Student: The target is a DUF3168 domain-containing protein from Brachyspira: MMNKAMYKILKRISQSSQVEIAGVYFDFVEDEKVDINNNYIVYSLETNKPRYEYEYSRSIYQVAVYSKDLTTALEIQKYIGKYFTTLREKIDNIEICGCSVDSETHSKSENDFYQAISIINILYKY

The starting binder is a nanobody, numbered sequentially along its chain: DVQLVESGGGLVQPGGSLRLSCAYSGSINSFDDMDWYRQAPGKERELVAGIFKNEDTGADSTNYADSVKGRFTISRDSAKNTVYLQMNSLKPEDTAVYYCNADLWRGDYVDNYWGQGTQVTVSS

The two are predicted to dock like this:
């Protein structure tokens, strides 16, 4: 459930970004969908603290931006971070209570593709 | 092979109404989420309305951007494979290309599809 809400948040970010983002994907992008000239967001769940006996749940996501251009990747990463810092809303049946950007890093992948990684901590309830 | 086709756009006076349709076809009977987005000239694309299956109730649920709440209504006719956006009390600010967007989750994979867009112009 949080994975789908996270997708919807990242899709809104990708559509409101001044930089074109071709897609948002969970865990990986299928090879046939990859265009080396496109920018992508790929996110994954790093840690989940589920809501069994607690009112609130916490999830930590890795959000990776892929681009051929490092400056572009960092601009998208910065926009993502700013968006989450102030995010407080209900998405489907999930209330986002607080978000923080725990870290931002970047590296060079194969084929001169750059990867800008954010670790985003989300506090939420159903 | 999945296709989304929007229709129903056009020119309308302020205060008027339009109904947009998004017909879908292909090897799938329904999507998990279907949304309307719009993009005005020189602006970024924004979410207008969405319809999704609420996992707790099993019924369709809807959401709306604040700027259209109370004026626009999203609905679905599964028998016709069509999603509608009823737009009432139209304002010049509603002028945009309107896009249908659909998501299909296959386990951890999401497939996303866009229509070609339909122009809505609100002008006297």
């Amino acid at each position: 459930m949080m994975n789908k809400a996270m997708y919807k948040i990242l899709k809104r970010i990708s559509q409101s970004s001044q930089v074109e983002i071709a897609g948002v994907y969970f865990d990986f992008v299928e090879d046939e969908k990859v265009d080396i000239n496109n920018n992508y967001i790929v996110y994954s769940l790093e840690t989940n603290k589920p809501r069994y006996e607690y009112e609130y749940s916490r999830s930590i996501y890795q959000v990776a931006v892929y681009s051929k251009d490092l400056t572009t990747a960092l601009e998208i990463q910065k926009y993502i971070g700013k968006y989450f810092t102030t995010l407080r809303e209900k998405i489907d049946n999930i209330e986002i209570c607080g978000c923080s950007v725990d870290s931002e890093t970047h590296s060079k992948s194969e084929n001169d593709f750059y990867q800008a990684i954010s670790i985003i901590n989300i506090l939420y309830k159903y | 092979d999945v296709q989304l086709v929007e229709s129903g756009g056009g020119l309308v006076q302020p205060g008027g109404s339009l109904r947009l349709s998004c017909a879908y076809s292909g090897s799938i009977n329904s999507f998990d989420d279907m949304d309307w987005y719009r993009q005005a000239p020189g602006k970024e694309r924004e979410l207008v309305a969405g319809i999704f299956k609420n996992e707790d109730t099993g019924a369709d649920s809807t959401n709306y951007a604040d700027s259209v709440k109370g004026r626009f209504t999203i609905s679905r006719d599964s028998a016709k494979n069509t999603v509608y956006l009823q737009m009432n009390s139209l304002k010049p600010e509603d002028t945009a290309v309107y896009y249908c967007n659909a998501d299909l989750w296959r386990g951890d994979y999401v497939d996303n599809y866009w229509g070609q867009g339909t122009q809505v112009t609100v002008s006297s």

How does it sit?

Tutor: Every structure and outcome here comes from prediction, not measurement. The nanobody lies along a target helix bearing K4, Y7, K8, K11, R12 and Q15. Its D33 pairs with target K8, and its D35 and D103 with K11. CDR3 covers target Y7 and reaches F26, F28 and E30, CDR2 meets D92 and N93, and the framework rests against R12, Q15, S16 and Q18. Each mutant is compared with the best design so far, the reference.

Student: What does W105F/D108V do in CDR3?

Tutor: Predicted affinity is lower. W105 lies against target K4 and Y7, and D108 against F26, near the like-charged D27. The mutant has no reliable pose. Shrinking the ring may cost more than removing the charge gains, but the two effects cannot be separated.

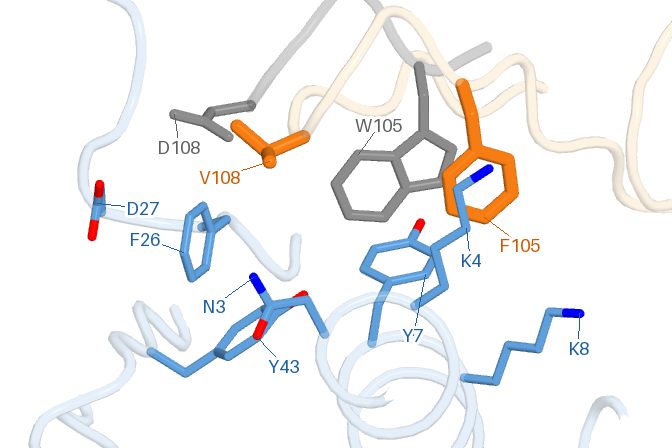
W105F/D108V near target K4, Y7, F26 and D27, with old side chains gray, new ones orange and target residues blue. In every panel, a dashed line is a polar contact in that particular model; the text follows the consensus of the predictions, so the two can differ.

Student: And D56G/V110I/D111E, across CDR2 and CDR3?

Tutor: It is predicted to bind worse. In the reference, D56 hydrogen-bonds to target N93, V110 touches Y7 and D111 forms a salt bridge with K33. The CDR3 mutations conserve chemistry but add bulk. With the placement uncertain, none of the three can be singled out.

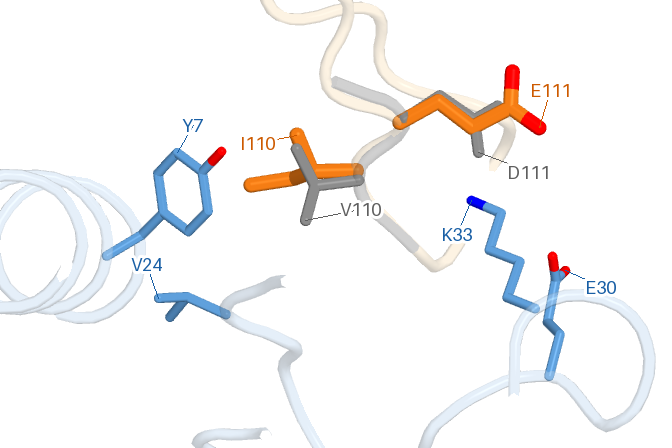
V110I/D111E overlaid on the reference pose, near target Y7, E30 and K33.

Student: What about D56L alone?

Tutor: Predicted binding is reduced, and no dependable pose emerges. Leucine cannot make aspartate's hydrogen bond to target N93, which may matter in this design.

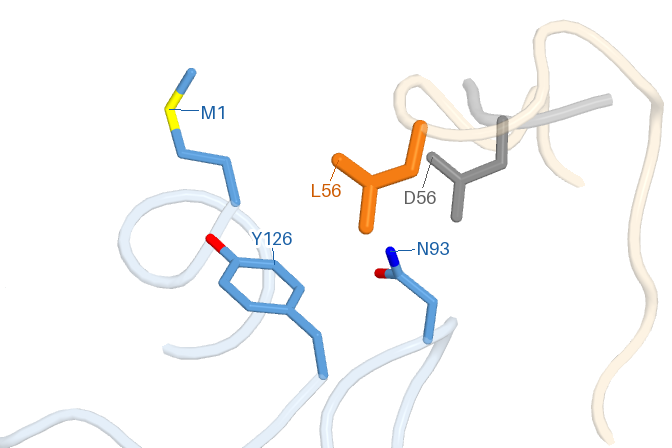
D56L beside target M1, N93 and Y126.

Student: How does Y109N in CDR3 fare?

Tutor: Predicted affinity is higher, so it becomes the reference. Tyrosine rests on target F28 and E30, whereas asparagine finds no lasting partner. The contacts do not explain the gain; perhaps the bulky ring constrains the loop.

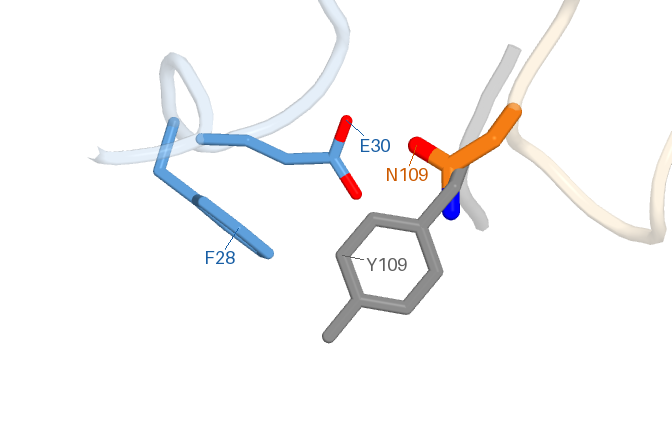
Y109N near target F28 and E30.

Student: What happens with D35I/D103L, in CDR1 and CDR3?

Tutor: It is far inferior by the score. Both aspartates form salt bridges with target K11, and D103 also hydrogen-bonds to Y7. Removing both could leave the lysine's charge uncompensated, though there is no trustworthy pose to check.

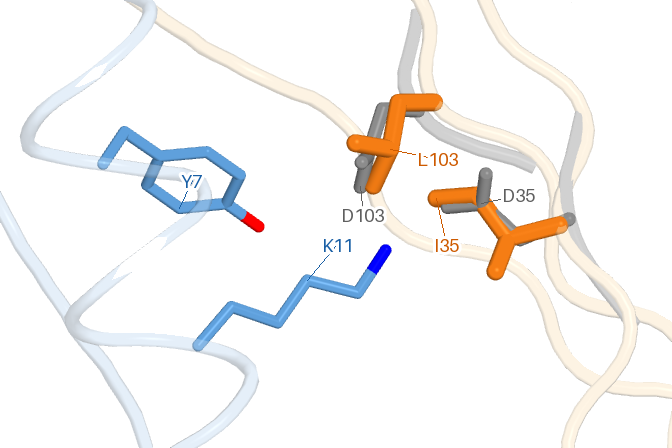
D35I/D103L overlaid on the reference pose, beside target Y7 and K11.

Student: And F52S in CDR2, combined as F52S/D103F/D108V?

Tutor: Predicted binding is greatly improved, and all three are carried forward. F52 only leans on target D92, while the small, polar S52 hydrogen-bonds to both D92 and K8. F103 gives up aspartate's polar bonds to lie against target K4, Y7, K8 and K11; lysines have long hydrocarbon stems that can support a ring. V108 meets target F28 instead of F26. Binder N109 and N112 also gain hydrogen bonds to target E30 and Y7, respectively. The credit belongs to the set.

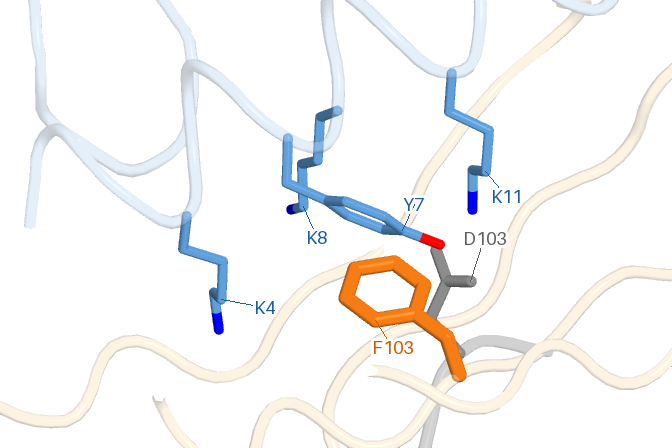
D103F among target K4, Y7, K8 and K11.

Student: What does W105Y do?

Tutor: It is predicted to diminish binding sharply. Tryptophan now spans target N3, K4, Y7 and F26, while the tyrosine mutant cannot be placed with confidence. A smaller, more polar ring probably covers this patch less well.

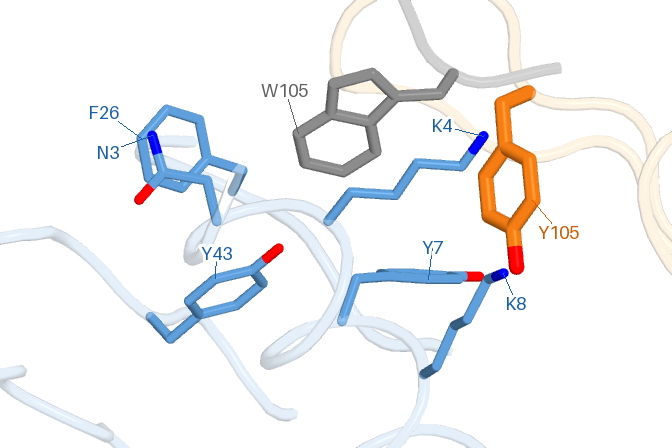
W105Y near target N3, K4, Y7 and F26.

Student: How about N54H in CDR2?

Tutor: Predicted binding is essentially unchanged, so the reference stays. Asparagine only grazes target N93. Histidine settles against it, but that contact brings no evident benefit.

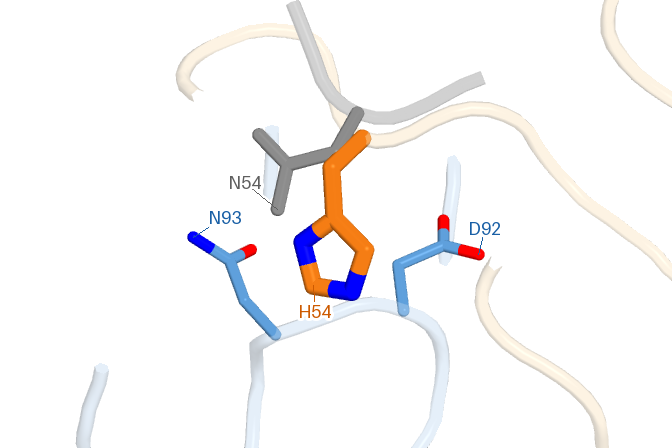
N54H beside target D92 and N93.

Student: What comes of N101M/V108E/N109R, all in CDR3?

Tutor: Predicted affinity is much lower. N101 and N109 hydrogen-bond to target K11 and E30, respectively, and V108 touches F28. The mutant puts long side chains at all three positions, two of them charged. They may fit poorly, but without a credible pose the cause stays open.

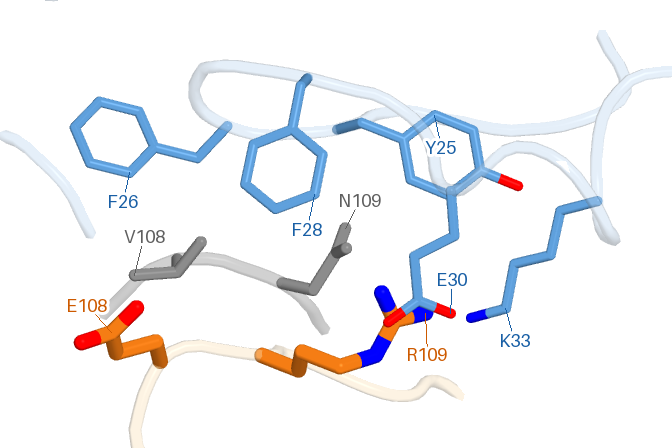
V108E/N109R overlaid on the reference pose, near target F26, F28 and E30.

Student: And the reversion F103D?

Tutor: It is inferior by the score. Aspartate regains its hydrogen bond to target Y7 and salt bridge with K11, but loses the ring's packing on K4 and K8, and neighboring contacts rearrange. This isolates position 103: here, covering the helix seems worth more than pairing with its charge.

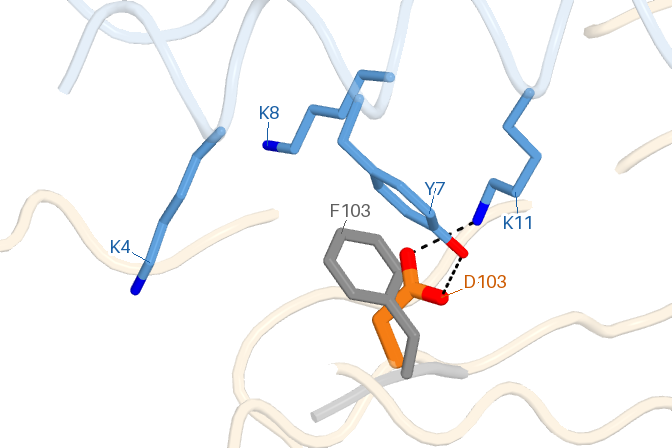
F103D among target K4, Y7, K8 and K11.

Student: What does N54L do?

Tutor: It is predicted to boost binding and becomes the reference. Where asparagine scarcely reaches target N93, leucine nestles against both D92 and N93, and binder D56 regains its hydrogen bond to N93. Since histidine makes no difference, leucine's shape or its wider contact with this loop may be what helps.

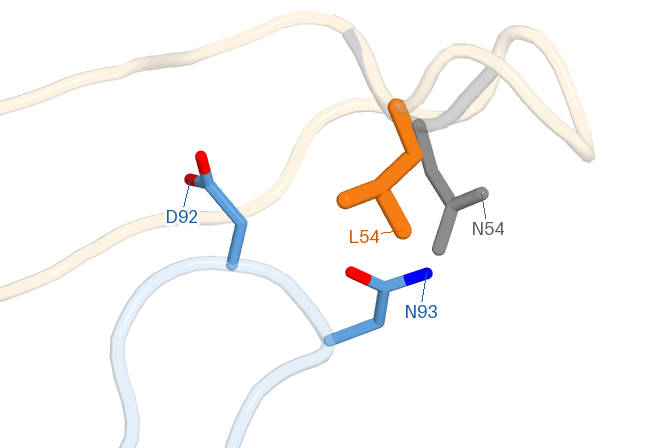
N54L against target D92 and N93.

Student: What about E55P/G107A/D111H, in CDR2 and CDR3?

Tutor: Predicted binding is strongly reduced, with no well-defined pose. E55 and G107 merely brush target M1 and F26, while D111 pairs with K33. Adding proline and removing glycine both restrict the backbone, so altered loop shape could be responsible, as could the loss of that salt bridge.

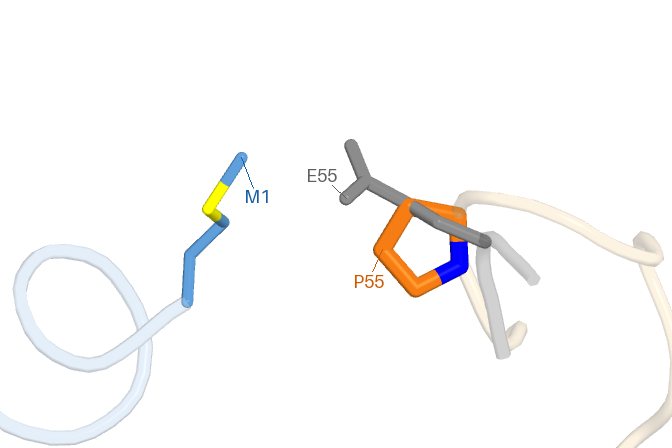
E55P overlaid on the reference pose, near target M1.

Student: And W105E?

Tutor: It is predicted to bind far worse. Glutamate forms a salt bridge with target K4 but gives up tryptophan's contacts with N3, Y7 and F26. Binder D111 also loses its pairing with target K33. Together with the tyrosine result, this suggests that the position needs a broad ring more than a complementary charge.

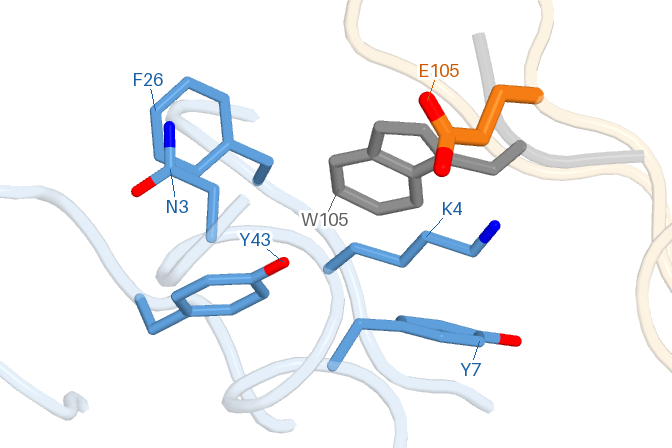
W105E near target N3, K4, Y7 and F26.

Student: How does N101R/F103M/N109L fare?

Tutor: Predicted affinity is far lower, and the placement is unreliable. N101 hydrogen-bonds to target K11, F103 covers Y7, K8 and K11, and N109 touches E30. Arginine could repel K11, and flexible methionine lacks the flat ring, but neither is tested alone.

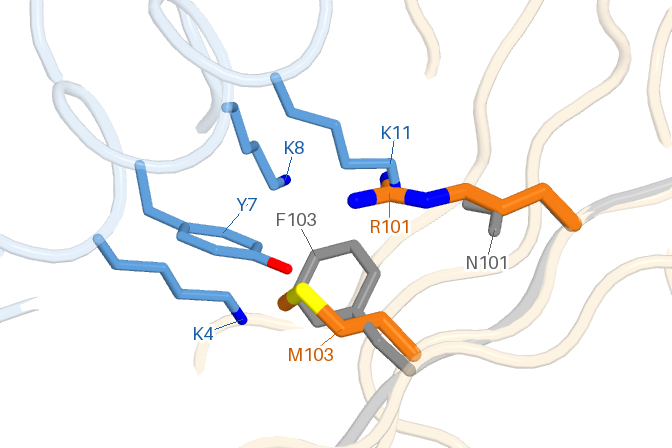
N101R/F103M overlaid on the reference pose, near target Y7, K8 and K11.

Student: What happens with S52F/W105Y/N109R?

Tutor: It is markedly inferior by the score, without a convincing pose. Phenylalanine cannot keep serine's hydrogen bonds to target K8 and D92, and arginine replaces the compact N109 beside E30. W105Y already lowers predicted binding by itself, so this says little about the other two.

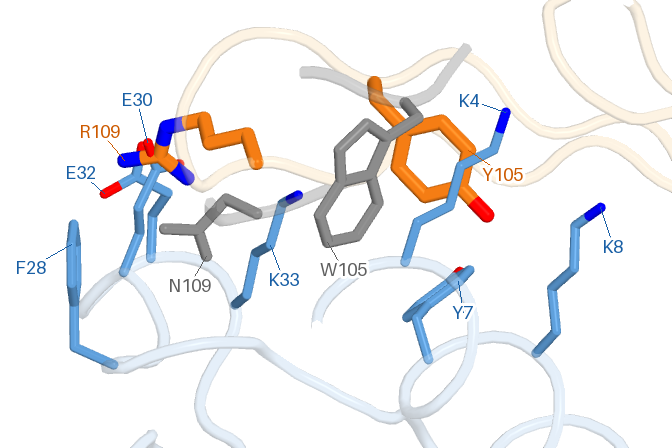
W105Y/N109R overlaid on the reference pose, near target K4, Y7, F28 and E30.

Student: And S52Y/F103D?

Tutor: Predicted binding is greatly reduced. Tyrosine presses against target K8 and D92 without serine's hydrogen bonds, and D103 again trades broad packing for polar bonds to Y7 and K11. Binder V108 loses target F28, and N112 its bond to Y7. The drop is larger than for F103D alone, hinting that 52 prefers a small residue, although the references differ.

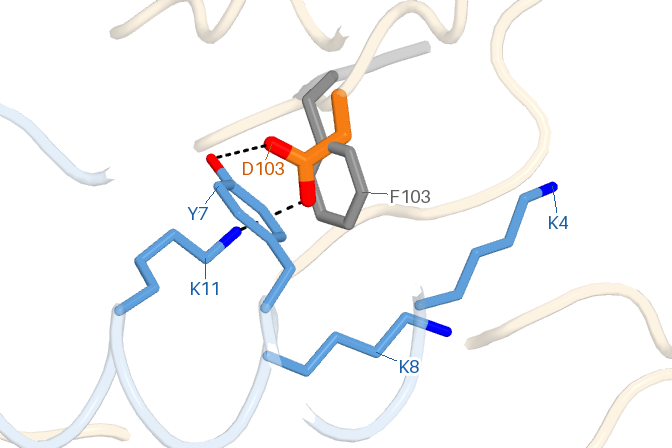
F103D beside target K4, Y7, K8 and K11.

Student: What does N101L/V110A do?

Tutor: Predicted binding is improved, and both mutations enter the reference. Leucine packs against target K11, replacing asparagine's hydrogen bond. Alanine keeps valine's contact with target Y7 and adds a backbone hydrogen bond to it, perhaps because it can approach more closely. Binder Y37 gains a bond to the backbone of target R12, and E55 pairs with K4. Meanwhile binder D33, D35 and D56 lose their links to target K4, K11 and N93, respectively, so those seem dispensable here. Neither mutation can take sole credit.

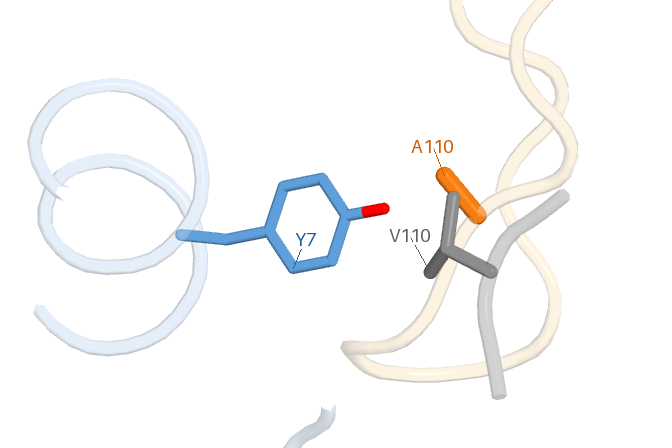
V110A beside target Y7.

Student: And L54N/V108D/N109R?

Tutor: Predicted affinity is much lower, with no secure pose. In the reference, L54 lies against target D92 and N93, V108 against N3 and F26, and N109 against Y25 and F26, bonding to the latter's backbone. The mutant undoes the favorable leucine and puts charges beside aromatic residues; either could contribute.

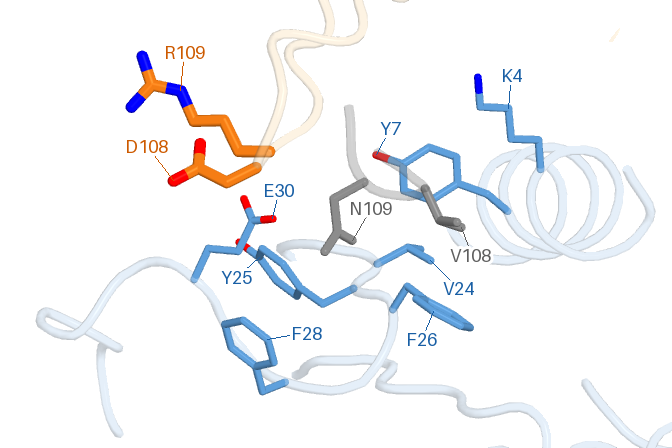
V108D/N109R overlaid on the reference pose, near target Y25, F26, F28 and E30.

Student: Which design is best overall?

Tutor: The one carrying F52S/N54L/N101L/D103F/D108V/Y109N/V110A. It is predicted to bind far better than the start, with a confidently modelled interface: DVQLVESGGGLVQPGGSLRLSCAYSGSINSFDDMDWYRQAPGKERELVAGISKLEDTGADSTNYADSVKGRFTISRDSAKNTVYLQMNSLKPEDTAVYYCLAFLWRGVNADNYWGQGTQVTVSS

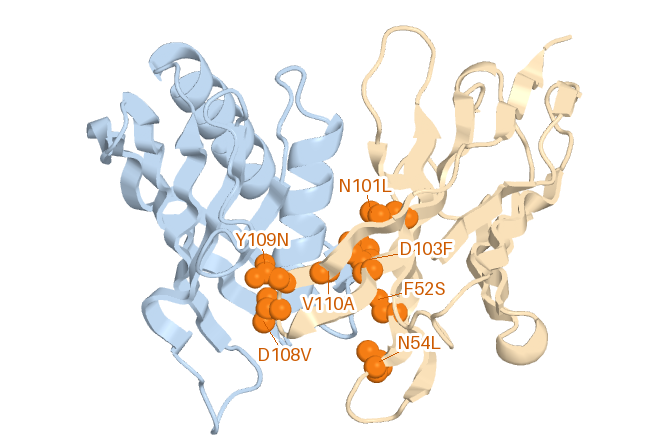
The final complex, with the target pale blue, the binder pale orange and side chains that differ from the start as orange spheres.

Student: So what does this target want from a binder?

Tutor: The predictions favor covering the helix face at target K4, Y7, K8 and K11 with large hydrophobic side chains: tryptophan at binder 105 and phenylalanine at 103 have the clearest support. Leucine at 101 and alanine at 110 are favored as a pair. Beside target Y25 and F26, the best design uses the compact, uncharged V108 and N109.

At the target's D92–N93 loop, the predictions favor leucine at binder 54 and, less certainly, a small hydrogen-bonding serine at 52. Binder D33, E55 and R106 supply salt bridges to target K8, K4 and E30, while framework Y37, E44, R45, L47 and W114 hold the stretch from R12 to Q18.

They disfavor shrinking W105, or trading the rings at 103 and 105 for acids merely because lysines are nearby. Charges at 108 and 109 and new rings at 52 also look unpromising, though that evidence comes only from combined mutations.